# Mutations in a minibinder against a bacterial DUF3597 protein

The target was a bacterial DUF3597 domain-containing protein.

Target sequence: MLNDLAAKNPQQLNWRTSIVDLLKLLDLDSSLHARQGLADELHYTGDKNDSASMNIWLHKQVIKKLEENGGKVPADLKD

Starting binder: SRESIRRAARNIAEMVAKGKFTAEEMIFLKKFLRGFYKRLHRSAKKAGDKKAARFYYREAASLKLLLKFLKEELRNQ

Co-folded model of the target and the binder:
Amino acid sequence: MLNDLAAKNPQQLNWRTSIVDLLKLLDLDSSLHARQGLADELHYTGDKNDSASMNIWLHKQVIKKLEENGGKVPADLKD
Amino acid sequence: SRESIRRAARNIAEMVAKGKFTAEEMIFLKKFLRGFYKRLHRSAKKAGDKKAARFYYREAASLKLLLKFLKEELRNQ
Repeated sequence: MLNDLAAKNPQQLNWRTSIVDLLKLLDLDSSLHARQGLADELHYTGDKNDSASMNIWLHKQVIKKLEENGGKVPADLKD
Repeated sequence: SRESIRRAARNIAEMVAKGKFTAEEMIFLKKFLRGFYKRLHRSAKKAGDKKAARFYYREAASLKLLLKFLKEELRNQ
């Protein structure tokens, strides 16, 4: 049991399950304010002060979009 | 910073080499999020929110540079 706690401290970035880790992996601002701004852009209708619920929702939206495009670059992202 | 972005690119390239995710997934995700930050930047400019506009512009620029460095790192694998 105590050894499991030690293993949890050397965090690998788990972008597949955590929006904060995803943003950190990409060297982006992962602060609460930055995440609230993304939530606003995505039209989150929940409580932005409930950061745990907001983070789960945000992560689902980003991963959903990735899966919808099969990892390909959508044409509307080209400039 | 430029140095921190290069470290992030190297970390991502190592994860791709270990099979934790594909290069295509990371390239798409970076381009997708850059599109988000570009839209946020445009909206903040229209609202006159100069602080937010600068922040979103810098985040989009960081992702562009990250993509450049990531492609360089993946070539070296």

Nothing here was measured: the structures and binding outcomes were all predictions.

1. The first step, K20E, seemed not to matter for predicted binding. In a binder loop, Lys20 had made a backbone hydrogen bond with the target's Arg16, whereas Glu20 only grazed Trp15 and Arg16. That bond was apparently dispensable, and the starting design remained the parent.

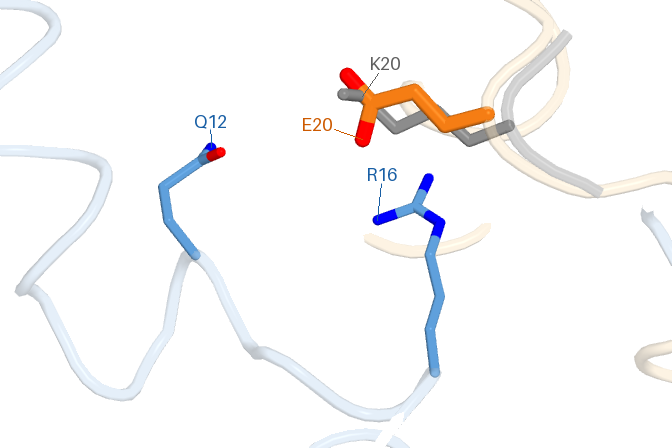
K20E near target Gln12 and Arg16, with the old side chain gray, the new one orange and target residues blue. Only one of the repeated predictions is pictured each time, with dashes for its possible hydrogen bonds; the text follows the consensus of the predictions, so the two can differ.

2. What F28Y and L29Y together did to predicted binding was reduce it. On the binder's second helix, Phe28 had rested against target residues including Lys65, Leu66 and Val73, and Leu29 against Trp15, Leu22 and Leu26. The variant could not be placed reliably. Hydroxyls may have suited these largely nonpolar surfaces poorly, but neither mutation was tested alone.

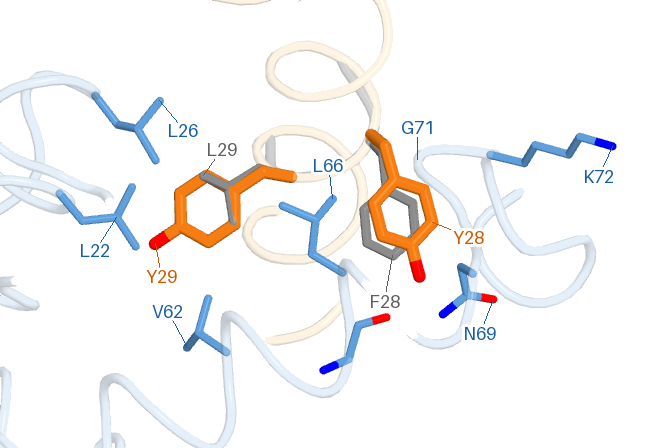
F28Y and L29Y, laid onto the parent's pose, near target Leu22, Leu26, Lys65 and Leu66.

3. Within the binder's second helix, L33F increased predicted affinity. Leu33 had scarcely reached the target's Leu26 and Leu28. Phe33 packed against both, and against Leu22, Leu23, Leu38 and Val62. The larger ring probably filled a hydrophobic pocket that leucine had left partly empty. This variant became the parent.

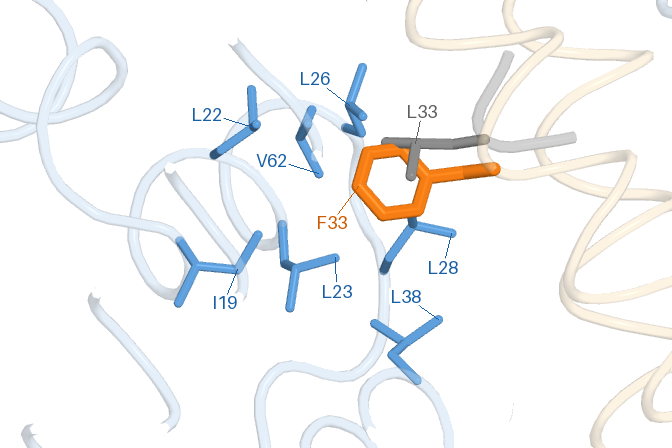
L33F among target Leu22, Leu23, Leu26, Leu28, Leu38 and Val62.

4. With F33Y and K38R, the binder was expected to bind less tightly. Its Tyr33 kept the same pocket contacts, and neither Lys38 nor Arg38 engaged the target steadily, so the contacts did not explain the loss. Burying a hydroxyl among leucines was a plausible cost, though K38R could not be excluded.

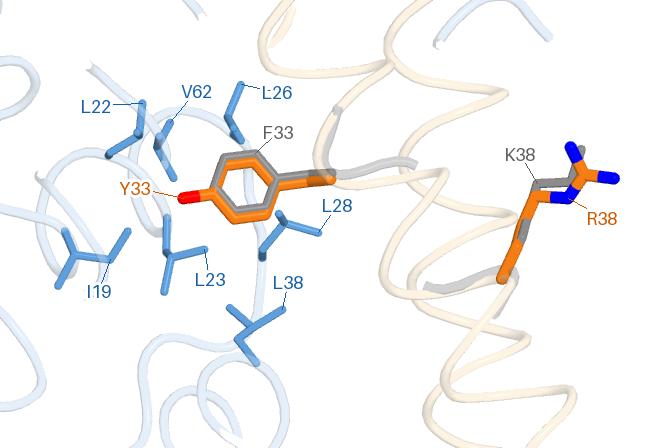
F33Y and K38R, with target Leu22, Leu23, Leu38 and Val62.

5. S4H, on the first helix, appeared to make little difference to modelled binding. The binder's Ser4 had hydrogen-bonded to the target's Asp27, which His4 only brushed, while binder Met15 gained contact with target Leu25. The hydrogen bond seemed to be worth little, and the parent stayed.

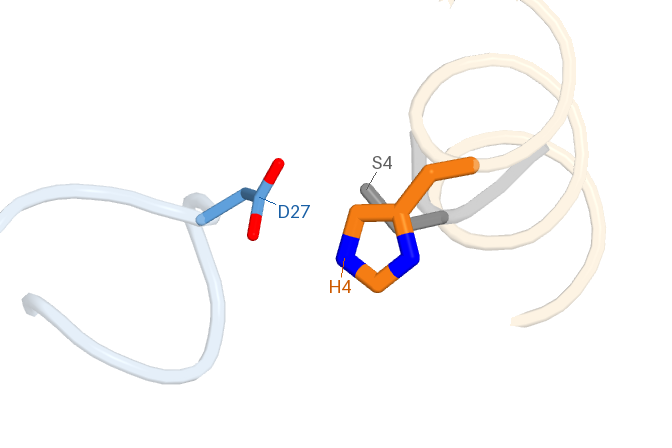
S4H beside target Asp27.

6. Relative to the parent, F33I reduced predicted binding. Where the binder's Phe33 had reached across the pocket, Ile33 merely skimmed the target's Leu26 and Leu28, much as leucine had. Binder Met26 and Tyr37 also lost their respective contacts with those two residues. A smaller, branched side chain apparently could not replace the ring.

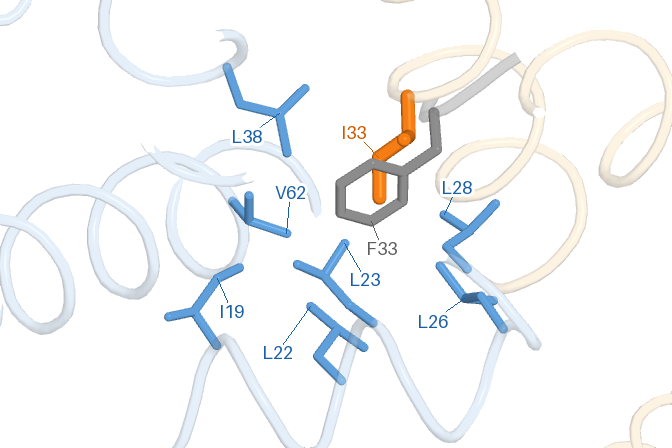
F33I with target Leu22, Leu26, Leu28 and Leu38.

7. The double mutation F33W and F55L sharply decreased computed affinity. The binder's Phe33 had occupied the pocket, and Phe55, on its third helix, had lain against target Asp29. No reliable arrangement emerged for the variant. Tryptophan may have been too large, but its effect could not be separated from that of F55L.

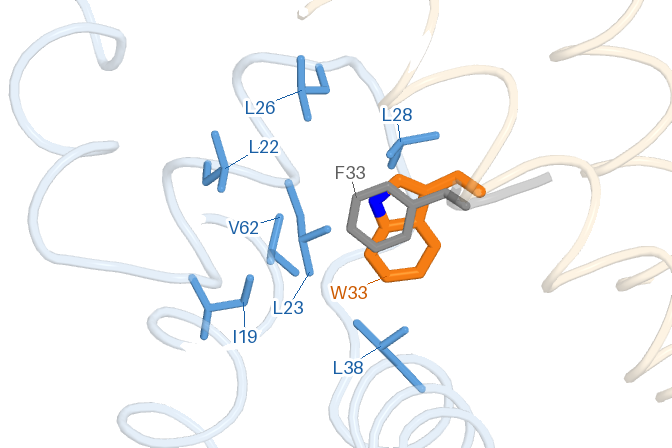
F33W with target Ile19, Leu22, Leu23, Leu38 and Val62.

8. With R39M, binding was expected to be weaker. Arg39, on the binder's second helix, had lightly touched the target's Glu41, while Met39 found no lasting partner. Binder Phe36 also lost contact with Glu41, and Met26 with target Leu26. Removing a positive charge near a glutamate may have cost some attraction.

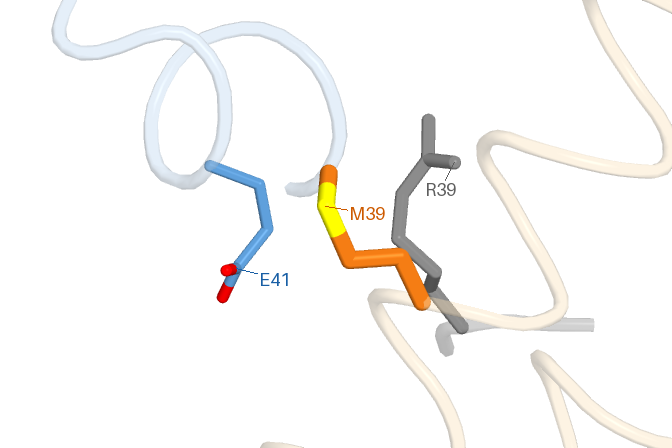
R39M near target Glu41.

9. K20E combined with S43K seemed to help predicted binding. On the binder's second helix, Ser43 had made no stable contact, but Lys43 formed a salt bridge with the target's Glu41. Binder Glu20 retained the backbone hydrogen bond to target Arg16. Since K20E alone had been neutral, albeit in an earlier parent, the salt bridge was the likelier cause. Both mutations were carried forward.

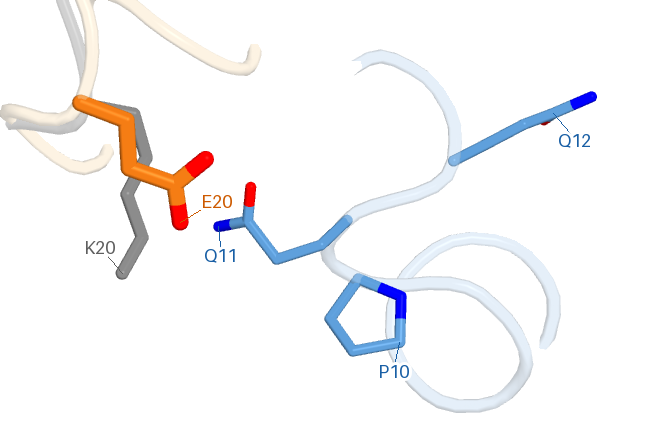
K20E near target Pro10, Gln11 and Gln12.

10. What F36A did to modelled binding was improve it greatly. The binder's Phe36, on the second helix, had leaned on the target's Glu41 and Leu42, while Ala36 made only glancing contacts. Its neighbours gained, however: Phe32 reached target Leu42, and Leu40 reached target Gly37 and Leu38. The bulky ring had probably kept the helix from settling. This variant became the parent.

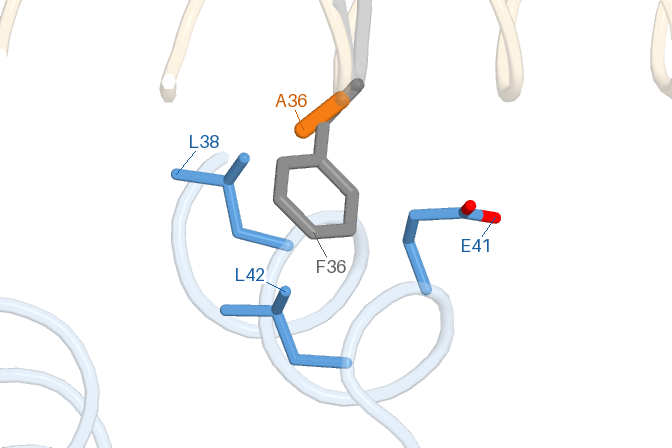
F36A beside target Leu38, Glu41 and Leu42.

11. Within the binder, E24Q and L63M decreased predicted affinity. On its third helix, Met63 kept Leu63's contact with target Leu28 and added Leu26. On the second, Gln24 lost Glu24's faint contact with target Gly71 and Val73. Binder Ile27 and Lys31 also came away from target Val73 and Leu77, which may have outweighed the gain. Neither mutation could be singled out.

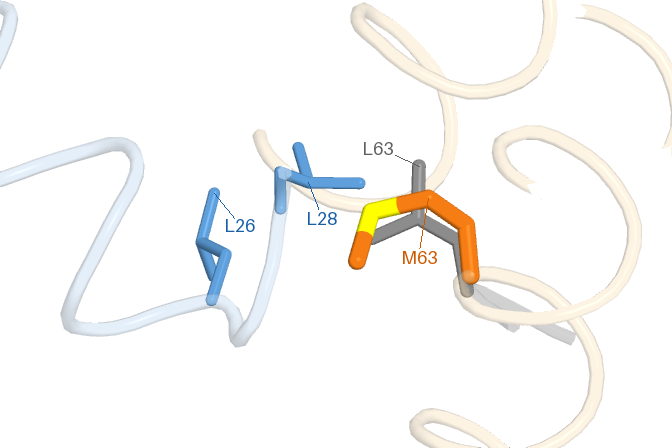
L63M beside target Leu26 and Leu28.

12. With A8W and G35L, the binder was expected to bind far less tightly. Its first-helix Ala8 had sat against target Asp27; Trp8 instead met Ala6, Ala7, Pro10 and Leu25, hydrogen-bonding to Leu25's backbone. Binder Gly35 had grazed target Asp79, but Leu35 had no steady partner. Binder Ser4 and Lys31 lost their holds on target Asp27 and Leu77. Bulk at either site may have disturbed the fit, despite the new contacts.

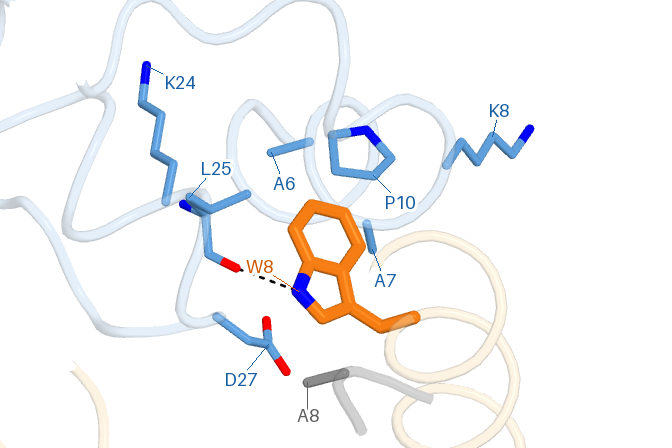
A8W near target Ala6, Ala7, Pro10, Leu25 and Asp27.

13. E24S with M26W seemed not to matter for computed binding. On the binder's second helix, Trp26 lay against target Leu26 as Met26 had, and Ser24 gave up Glu24's marginal contacts. Some packing against the target's Val73, Pro74 and Leu77 disappeared without evident cost, casting doubt on the explanation for step 11. The parent was retained.

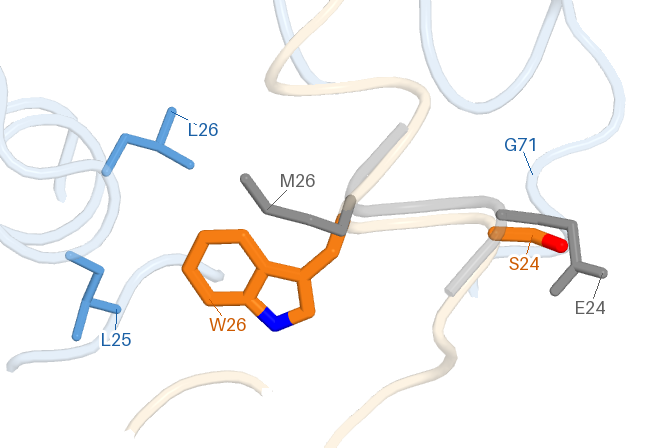
E24S and M26W with target Leu25, Leu26 and Gly71.

14. Relative to the parent, the loop mutations E20L and F21A improved predicted binding. In this parent, Glu20 had only brushed the target's Trp15 and Arg16; Leu20 packed against target Asn9 and Gln12 and made a backbone hydrogen bond with Arg16. Binder Ala21 surrendered Phe21's packing against target Trp15 and Leu25, but binder Met26 now reached Trp15. Redistributing bulk may have let the loop fit better. The pair shared the credit and entered the parent.

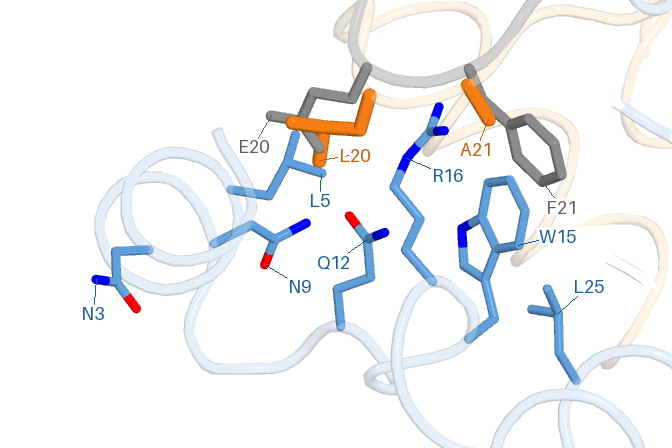
E20L and F21A near target Asn9, Gln12, Trp15, Arg16 and Leu25.

15. Within the binder's third helix, L66D greatly decreased modelled affinity. Leu66 had packed against the target's Leu26, which Asp66 hardly reached. The binder's first helix also lost contacts with target Leu25 and Asp27. A carboxylate is costly to remove from water, and it probably suited this hydrophobic spot poorly.

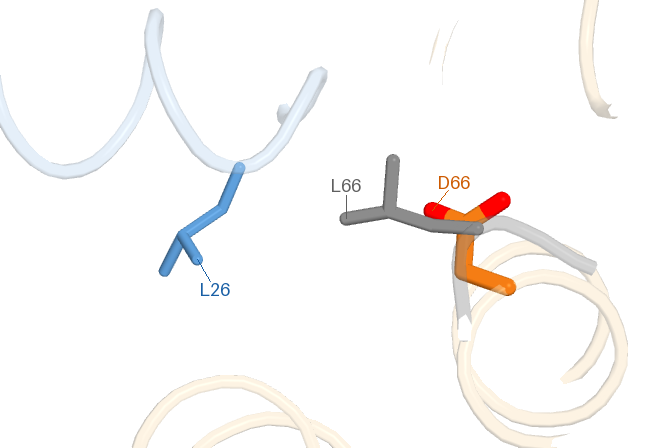
L66D beside target Leu26.

16. With S4Y, the binder was expected to bind about as tightly. Its Tyr4 traded Ser4's hydrogen bond to target Asp27 for a light touch, and its Ala8 lost contact with that residue too. As with histidine, the bond appeared expendable, and the parent stayed.

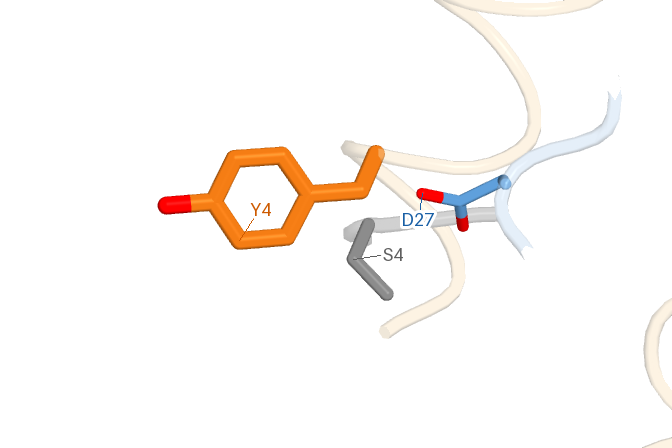
S4Y beside target Asp27.

The best design came from step 14 and was predicted to bind far better than the start, with a confidently modelled interface. Relative to the start, it carried K20L, F21A, L33F, F36A and S43K.

Final binder: SRESIRRAARNIAEMVAKGLATAEEMIFLKKFFRGAYKRLHRKAKKAGDKKAARFYYREAASLKLLLKFLKEELRNQ

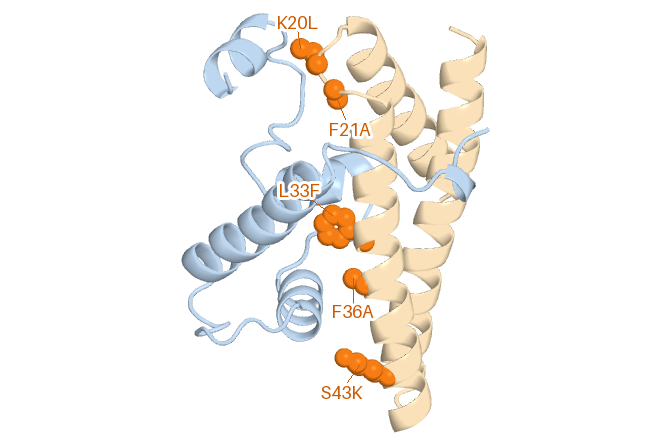
The final complex, with the target pale blue, the binder pale orange and side chains that differ from the start as orange spheres.

What did this target want? The predictions favored a hydrophobic face on the binder's second helix, with Phe33 in the target's leucine-rich pocket, flanked by Phe28, Leu29, Phe32, Tyr37 and Leu40. They favored a small residue at binder position 36, and positive charges at 39 and 43 facing target Glu41. Elsewhere in the binder, they favored Leu20 paired with Ala21, and a nonpolar Leu66 against target Leu26, while position 4 was tolerant.

The predictions disfavored smaller aliphatic residues at binder position 33, methionine in place of Arg39, and aspartate at 66. On the less certain evidence of paired mutations, they also argued against tyrosine or tryptophan at 33, tyrosines at 28 and 29, Gln24 with Met63, and added bulk at 8 and 35.